The target is a DUF4406 domain-containing protein: MPVYVSGPMSKRKDYNFPKFHAVAAELRAQGKEVVNPAELAHNDDLTKDWSFYVREDLRAMLDCDEIVLLPGWRGSKGARLELRVAKALGMRVTEWA

The starting nanobody, numbered sequentially rather than by an antibody scheme: EVQLVESGGGLVQPGGSLRLSCAASGFTLSDYAMSWVRQAPGKGLEWIGTILPEGYTKYNPSLKSLVTISRDNSKNTLYLQMNSLRAEDTATYYCAAEEDYGSPYREFYMDYWGQGTTVTVSS

Modelled complex:
Amino acid sequence: MPVYVSGPMSKRKDYNFPKFHAVAAELRAQGKEVVNPAELAHNDDLTKDWSFYVREDLRAMLDCDEIVLLPGWRGSKGARLELRVAKALGMRVTEWA
Amino acid sequence: EVQLVESGGGLVQPGGSLRLSCAASGFTLSDYAMSWVRQAPGKGLEWIGTILPEGYTKYNPSLKSLVTISRDNSKNTLYLQMNSLRAEDTATYYCAAEEDYGSPYREFYMDYWGQGTTVTVSS
Repeated sequence: MPVYVSGPMSKRKDYNFPKFHAVAAELRAQGKEVVNPAELAHNDDLTKDWSFYVREDLRAMLDCDEIVLLPGWRGSKGARLELRVAKALGMRVTEWA
Repeated sequence: EVQLVESGGGLVQPGGSLRLSCAASGFTLSDYAMSWVRQAPGKGLEWIGTILPEGYTKYNPSLKSLVTISRDNSKNTLYLQMNSLRAEDTATYYCAAEEDYGSPYREFYMDYWGQGTTVTVSS
């Protein structure tokens, strides 16, 4: 089952997409299947409400059995929400160093 | 539990310099986008600049040459250096923190505010 990558986006340079992509690439190189929300968030129209992105991300998480937390996740209410859901779902939790 | 406390305000002569401090408690300052905002008497809020968690800084173009934002992560403290002060820089200065949304959603509003420190530029 896939690994979900979670971490800060909106208050980082370039939405932190380079970091999401780099971590996803490394996990895939280890032979893991990865759900990378930066790949889901490729919508050119970034005017959606936060709840739209939360719904998309949570739907993608339902098929995952591990969450990988990027540095700075503690300052992200979205990442903290995803972690709380991941724990309720019994997903493995890994902090990316 | 989250608290921001500004200090270093006061009376300064025109042409002078001043460094303001913002001590953060209840969170790690470098996990947040941190901003300075000021409000002159009878005026609206004016954004001064923002330092992102990775250290990248953005400034209001009209103030860019007069101010520098920095931080000391070991002291969990944000700084604003102001130079060549003029009467128009008289204002209450606030530091503020923005939470990340974990998504591409962007809303430029401040989740946490300090009480402010007053700077008066007067001869």

All structures and changes in binding described here are predictions, not measurements.

## Trial 1: positions 101 and 109

Tyr101Ala/Tyr109Lys is expected to be a stronger binder than the starting design, and becomes the parent. In CDR3, Tyr101 lies against target Ser10, Lys11, Trp50 and Lys77. Alanine gives up that packing but keeps the backbone hydrogen bonds to target Ser10 and Trp50 and adds one to Gly78, so a smaller residue may let the loop sit better. Position 109 has no steady contact either way, though its contribution cannot be separated out.

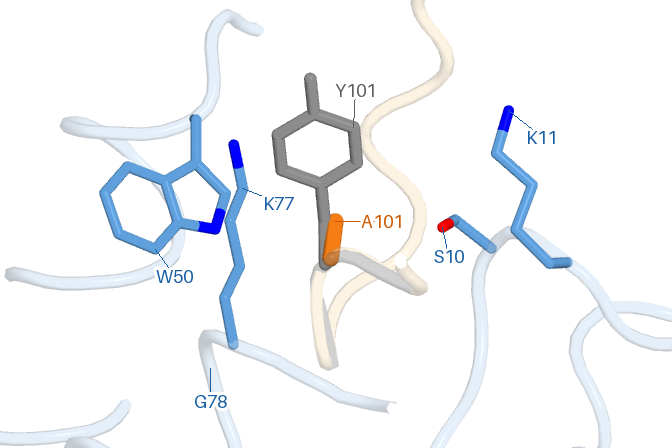
Tyr101Ala, with the old side chain gray, the new one orange, and target Ser10, Lys11, Trp50, Lys77 and Gly78 blue. These views use one predicted model apiece and draw its polar contacts as dashes; some don't hold up in repeat predictions, and the text doesn't count them.

## Trial 2: positions 99 and 105

With Glu99Gly/Tyr105Asn, computed binding goes down sharply. Glycine removes the salt bridge to target Arg80. Asn105 still meets target Asp49, Trp50 and Tyr53 and adds a hydrogen bond to the Lys48 backbone, but offers less surface than tyrosine. Either the lost charge or the lost ring could be responsible.

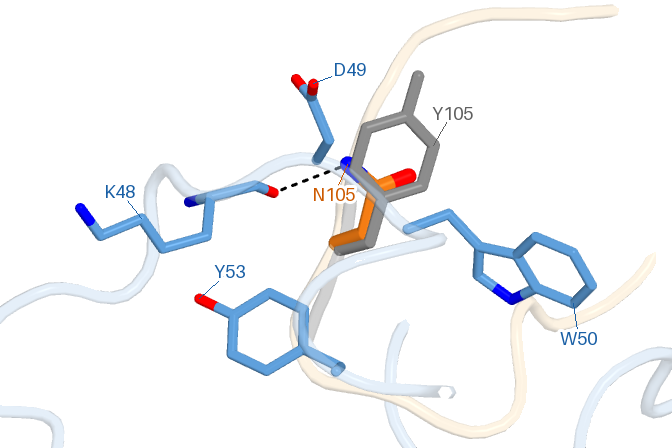
Tyr105Asn beside target Lys48, Asp49, Trp50 and Tyr53.

## Trial 3: positions 99 and 102

Glu99Arg/Gly102Arg is far less likely to bind, by the model. It has no reliable placement, so only the parent's contacts offer clues. Arg99 would put a positive charge near target Arg80, and Arg102 may crowd the spot where the glycine backbone hydrogen-bonds to target Ser76.

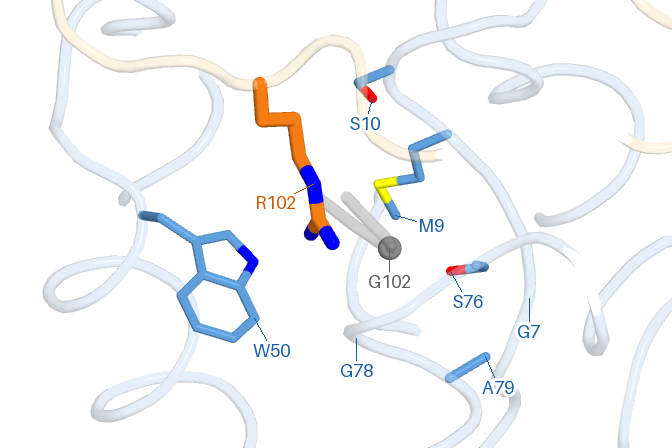
Gly102Arg laid onto the parent's pose, near target Ser10, Trp50, Ser76 and Gly78.

## Trial 4: positions 101 and 103

Ala101Tyr/Ser103Pro is expected to be a much weaker binder, and its position on the target is uncertain. The parent's Ser103 forms a backbone hydrogen bond with target Ser10. Proline has no amide hydrogen and probably breaks that bond, while tyrosine restores the bulk at 101.

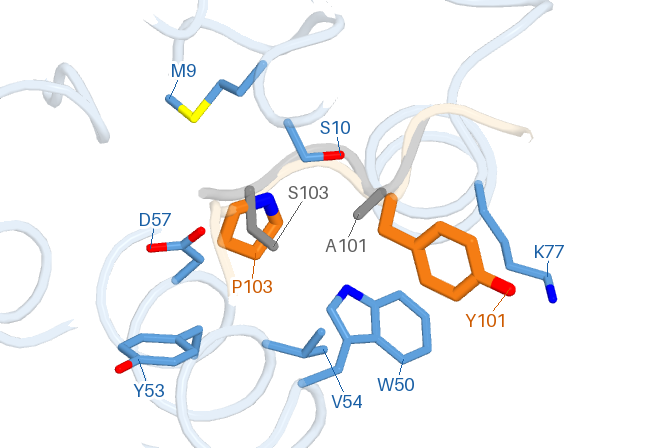
Ala101Tyr/Ser103Pro with target Ser10, Trp50, Tyr53 and Lys77.

## Trial 5: positions 98 and 99

Computed binding falls steeply with Glu98Asp/Glu99Gln. Asp98 retains the salt bridge to target Lys11, but Gln99 reduces the one with target Arg80 to a hydrogen bond. Binder Arg106 also loses its packing against target Ser10 and its hydrogen bond to Tyr15. The missing charge at 99 is a plausible cause, although the shorter acid at 98 may also shift the loop.

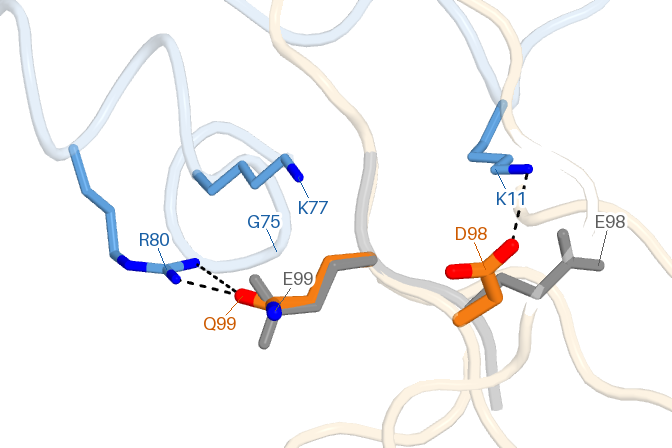
Glu98Asp/Glu99Gln near target Lys11, Gly75, Lys77 and Arg80.

## Trial 6: positions 33 and 54

By the model, Ala33Leu/Glu54Thr is much less likely to bind, and no dependable complex emerges. In the parent, Ala33 touches target Lys11, while Glu54 rests on target Arg12 and hydrogen-bonds to the Lys13 backbone. Leucine may be too bulky, and threonine lacks glutamate's reach and charge beside this basic loop.

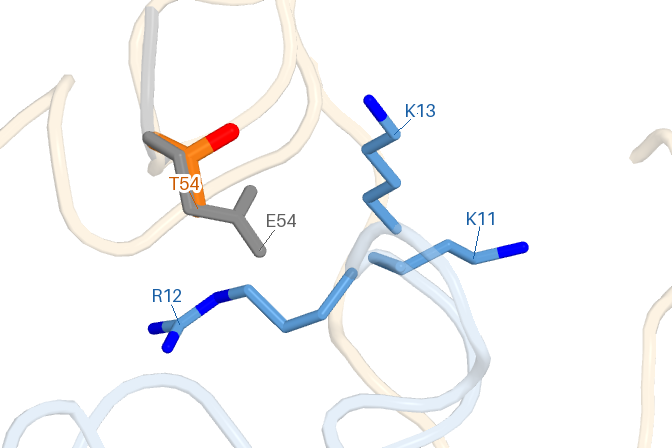
Glu54Thr next to target Lys11, Arg12 and Lys13.

## Trial 7: positions 103, 104 and 106

With Ser103Thr/Pro104Ile/Arg106Leu, computed binding goes up, making this the new parent. Thr103 keeps serine's contacts with target Ser10 and Tyr53. Ile104, like proline, sits among target Tyr15, Phe17, Leu46 and Tyr53, but trades Met9 for Asn43. Leu106 gives up arginine's hydrogen bonds while still covering target Ser10 and Tyr15. A better nonpolar fit to this aromatic-rich patch seems likely, but no single mutation can take the credit.

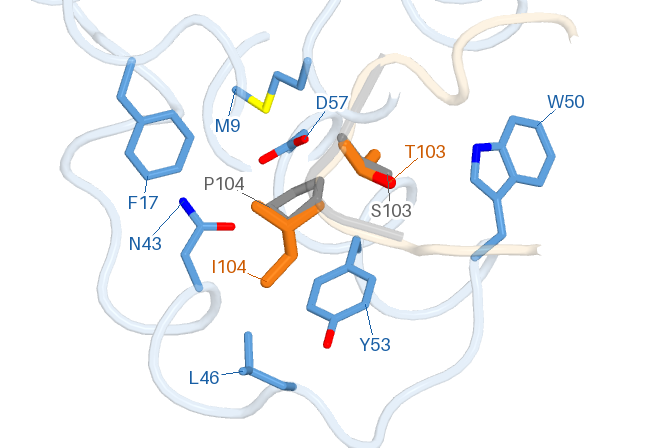
Ser103Thr/Pro104Ile among target Met9, Phe17, Asn43, Leu46 and Tyr53.

## Trial 8: positions 33, 54 and 56

Ala33Asp/Glu54Ser/Tyr56Asp is expected to be a far weaker binder. Asp33 gains a salt bridge to target Arg12, but positions 54 and 56 let go of the target, including Tyr56's packing and hydrogen bond with target Lys13. Binder Asp100 also loses its hold on target Lys11. The new ion pair apparently cannot cover these losses.

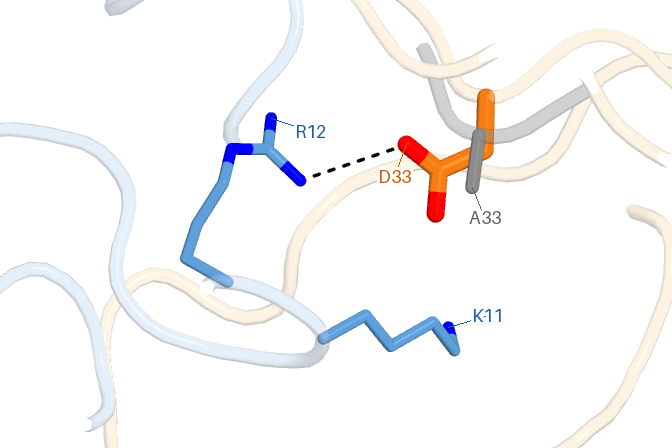
Ala33Asp beside target Lys11 and Arg12.

## Trial 9: positions 54, 56 and 100

Glu54Ile/Tyr56Ile/Asp100Thr sends computed binding far down and leaves the docking uncertain. The parent's Asp100 hydrogen-bonds to the target backbone at Met9, Ser10 and Lys11, and to the Ser10 and Ser76 side chains. Threonine is unlikely to reproduce that carboxylate network, and the isoleucine side chains cannot hydrogen-bond to target Lys13.

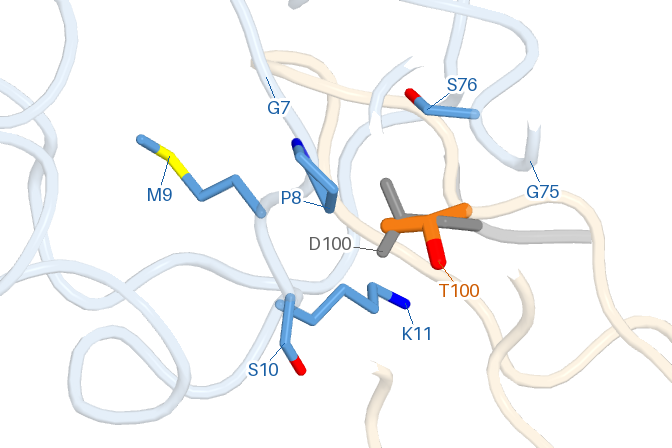
Asp100Thr with target Pro8, Met9, Ser10, Lys11 and Ser76.

## Trial 10: positions 52 and 100

The model makes Leu52Gln/Asp100Lys much less likely to bind and cannot place it with confidence. Leu52 only grazes target Lys11, so suspicion falls mainly on Lys100, which brings a long, positive side chain to a site that appears suited to a short acid.

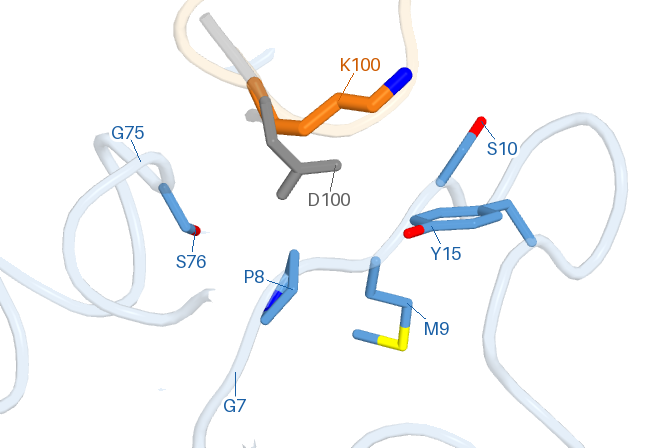
Asp100Lys near target Pro8, Met9, Ser10 and Ser76.

## Trial 11: positions 52 and 105

Leu52Asp/Tyr105Lys is expected to be a weaker binder. Position 52 stays marginal, and Lys105 keeps the contacts with target Asp49, Trp50 and Tyr53 while adding a hydrogen bond to the Lys48 backbone. Binder Glu107 even gains a salt bridge to target Lys77. The contacts do not explain the decline, though a ring at 105 may suit the target's aromatics better.

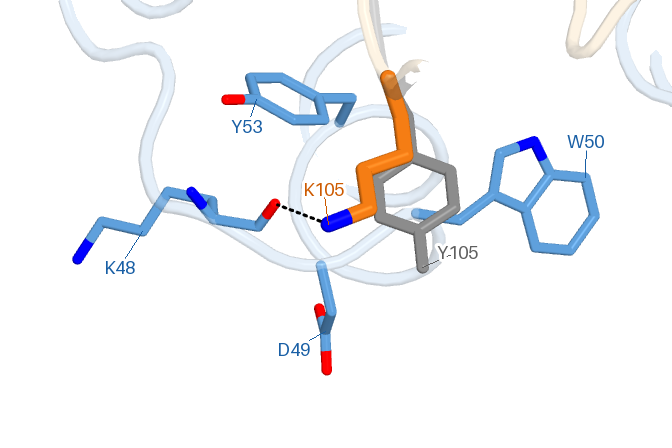
Tyr105Lys against target Lys48, Asp49, Trp50 and Tyr53.

## Trial 12: positions 33, 56 and 105

For Ala33Phe/Tyr56Asn/Tyr105Arg, computed binding drops heavily, with no trustworthy structure to inspect. Phe33 may crowd target Lys11, while the other mutations remove the rings that lie against target Lys13 and against Trp50 and Tyr53.

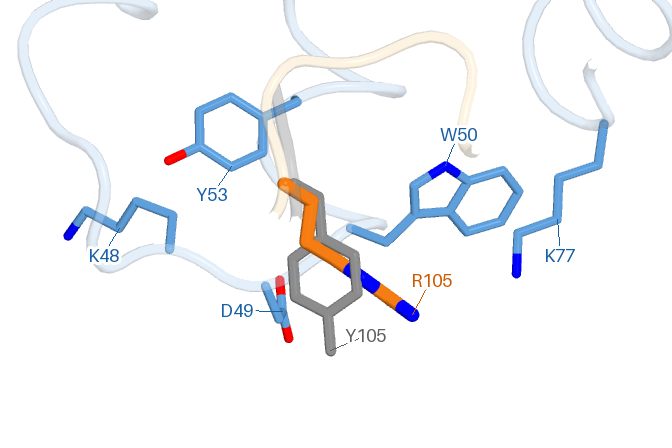
Tyr105Arg with target Asp49, Trp50, Tyr53 and Lys77.

## Trial 13: positions 101, 104 and 105

Ala101Tyr/Ile104Pro/Tyr105Ser is far less likely to bind, according to the model. Tyr101 keeps all of alanine's backbone bonds, so the one to target Gly78 does not require a small residue. Pro104 loses target Phe17 and Asn43, Ser105 loses target Asp49, and binder Glu107 now lies near that same acid. Thinner packing and charge repulsion may both contribute.

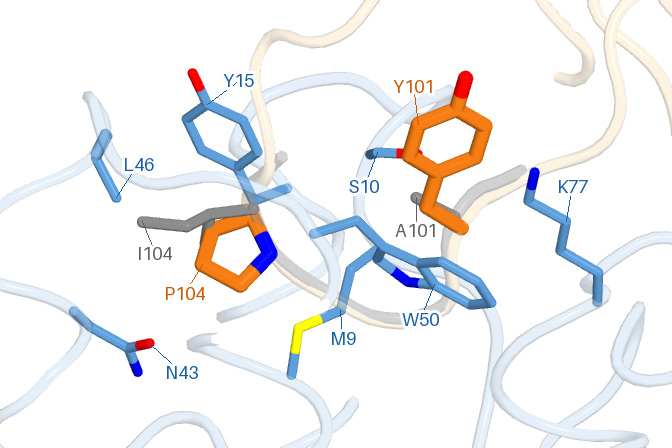
Ala101Tyr/Ile104Pro among target Ser10, Tyr15, Asn43, Leu46, Trp50 and Lys77.

## Trial 14: positions 54 and 103

A much weaker binder is expected from Glu54Trp/Thr103Ser. Trp54 lies against target Arg12 and Lys13 but loses glutamate's charge and its hydrogen bond to the Lys13 backbone. Ser103 keeps threonine's contacts, although binder Leu106 slips off target Tyr15. Position 54 is the likelier cause, but this trial does not isolate it.

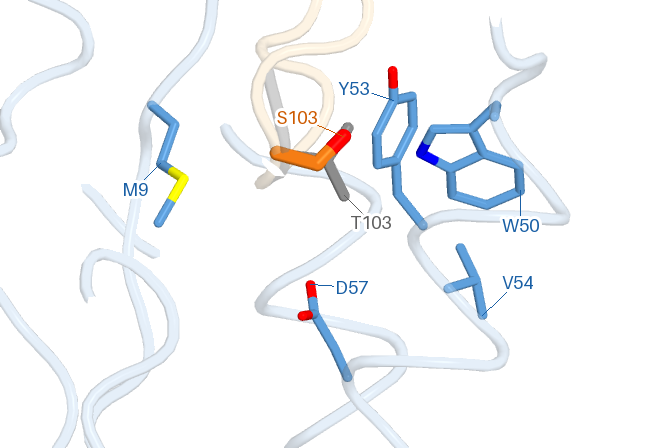
Thr103Ser near target Met9, Trp50, Tyr53, Val54 and Asp57.

## Trial 15: positions 31 and 53

Asp31Glu/Pro53Gly leaves computed binding about the same, so the parent stays. Glu31 makes fuller contact with target Gly72 and Arg74. Gly53 loses most of proline's contact with target Arg12, while binder Leu52 settles against target Lys11 and Arg12. These changes may simply cancel out.

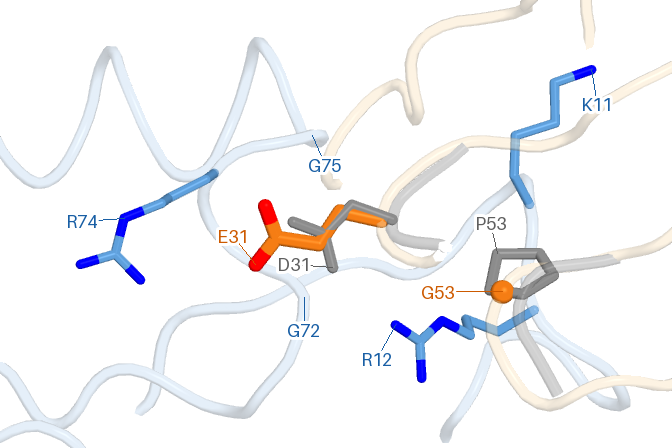
Asp31Glu/Pro53Gly with target Lys11, Arg12, Gly72, Arg74 and Gly75.

## Trial 16: positions 103, 105 and 107

Computed binding goes down a long way with Thr103Pro/Tyr105Ser/Glu107Tyr. Pro103 loses the backbone bond to target Ser10, although binder Gly102 picks one up. Ser105 gains a hydrogen bond to the target Lys48 backbone but no longer reaches Asp49 or Trp50. Tyr107 loses the backbone bond to target Lys11, and binder Ile104 leaves target Asn43 and Tyr53, suggesting that the loop as a whole fits less well.

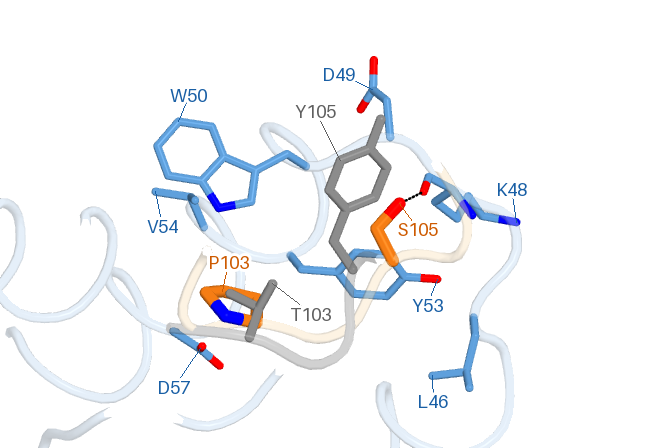
Thr103Pro/Tyr105Ser beside target Lys48, Asp49, Trp50, Tyr53 and Val54.

## What the predictions favor

The best design comes from trial 7 and carries Tyr101Ala/Ser103Thr/Pro104Ile/Arg106Leu/Tyr109Lys. It is expected to be a much stronger binder than the starting nanobody, with moderate confidence in the modelled interface.

Its sequence: EVQLVESGGGLVQPGGSLRLSCAASGFTLSDYAMSWVRQAPGKGLEWIGTILPEGYTKYNPSLKSLVTISRDNSKNTLYLQMNSLRAEDTATYYCAAEEDAGTIYLEFKMDYWGQGTTVTVSS

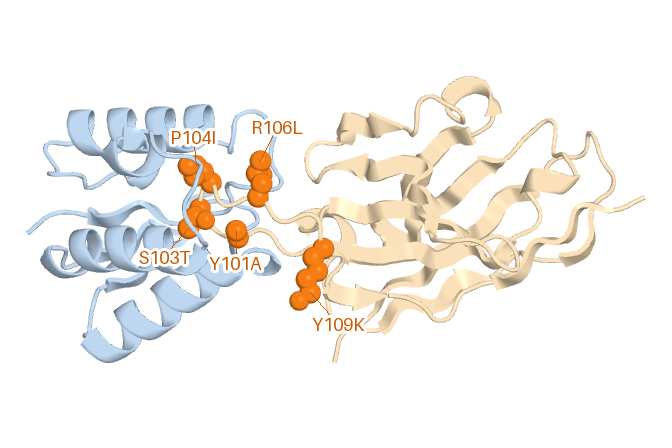
The final complex, with the target pale blue, the binder pale orange and the side chains that differ from the start as orange spheres.

The predictions favor an interface carried by CDR3. Binder Asp100 anchors it through hydrogen bonds to the target loops around Ser10 and Ser76, supported by the backbone of Ala101, Gly102 and Thr103. Nonpolar Ile104 and Leu106 and aromatic Tyr105 cover the target patch formed by Tyr15, Phe17, Leu46, Trp50 and Tyr53.

Around this core, the target's basic residues appear to prefer acidic partners: binder Glu98 for target Lys11, Glu99 for Arg80, and Glu54 for Arg12 and Lys13. The favored design also keeps a small residue at 33 and tyrosine at 56, while binder positions 31 and 53 tolerate the pair of changes tried.

The model disfavors variants that remove the acid at 54, 99 or 100, replace Tyr56 or Tyr105, put proline at 103, or add bulk at 33, 101 or 102. Because every trial combines mutations, these preferences for individual positions remain inferences.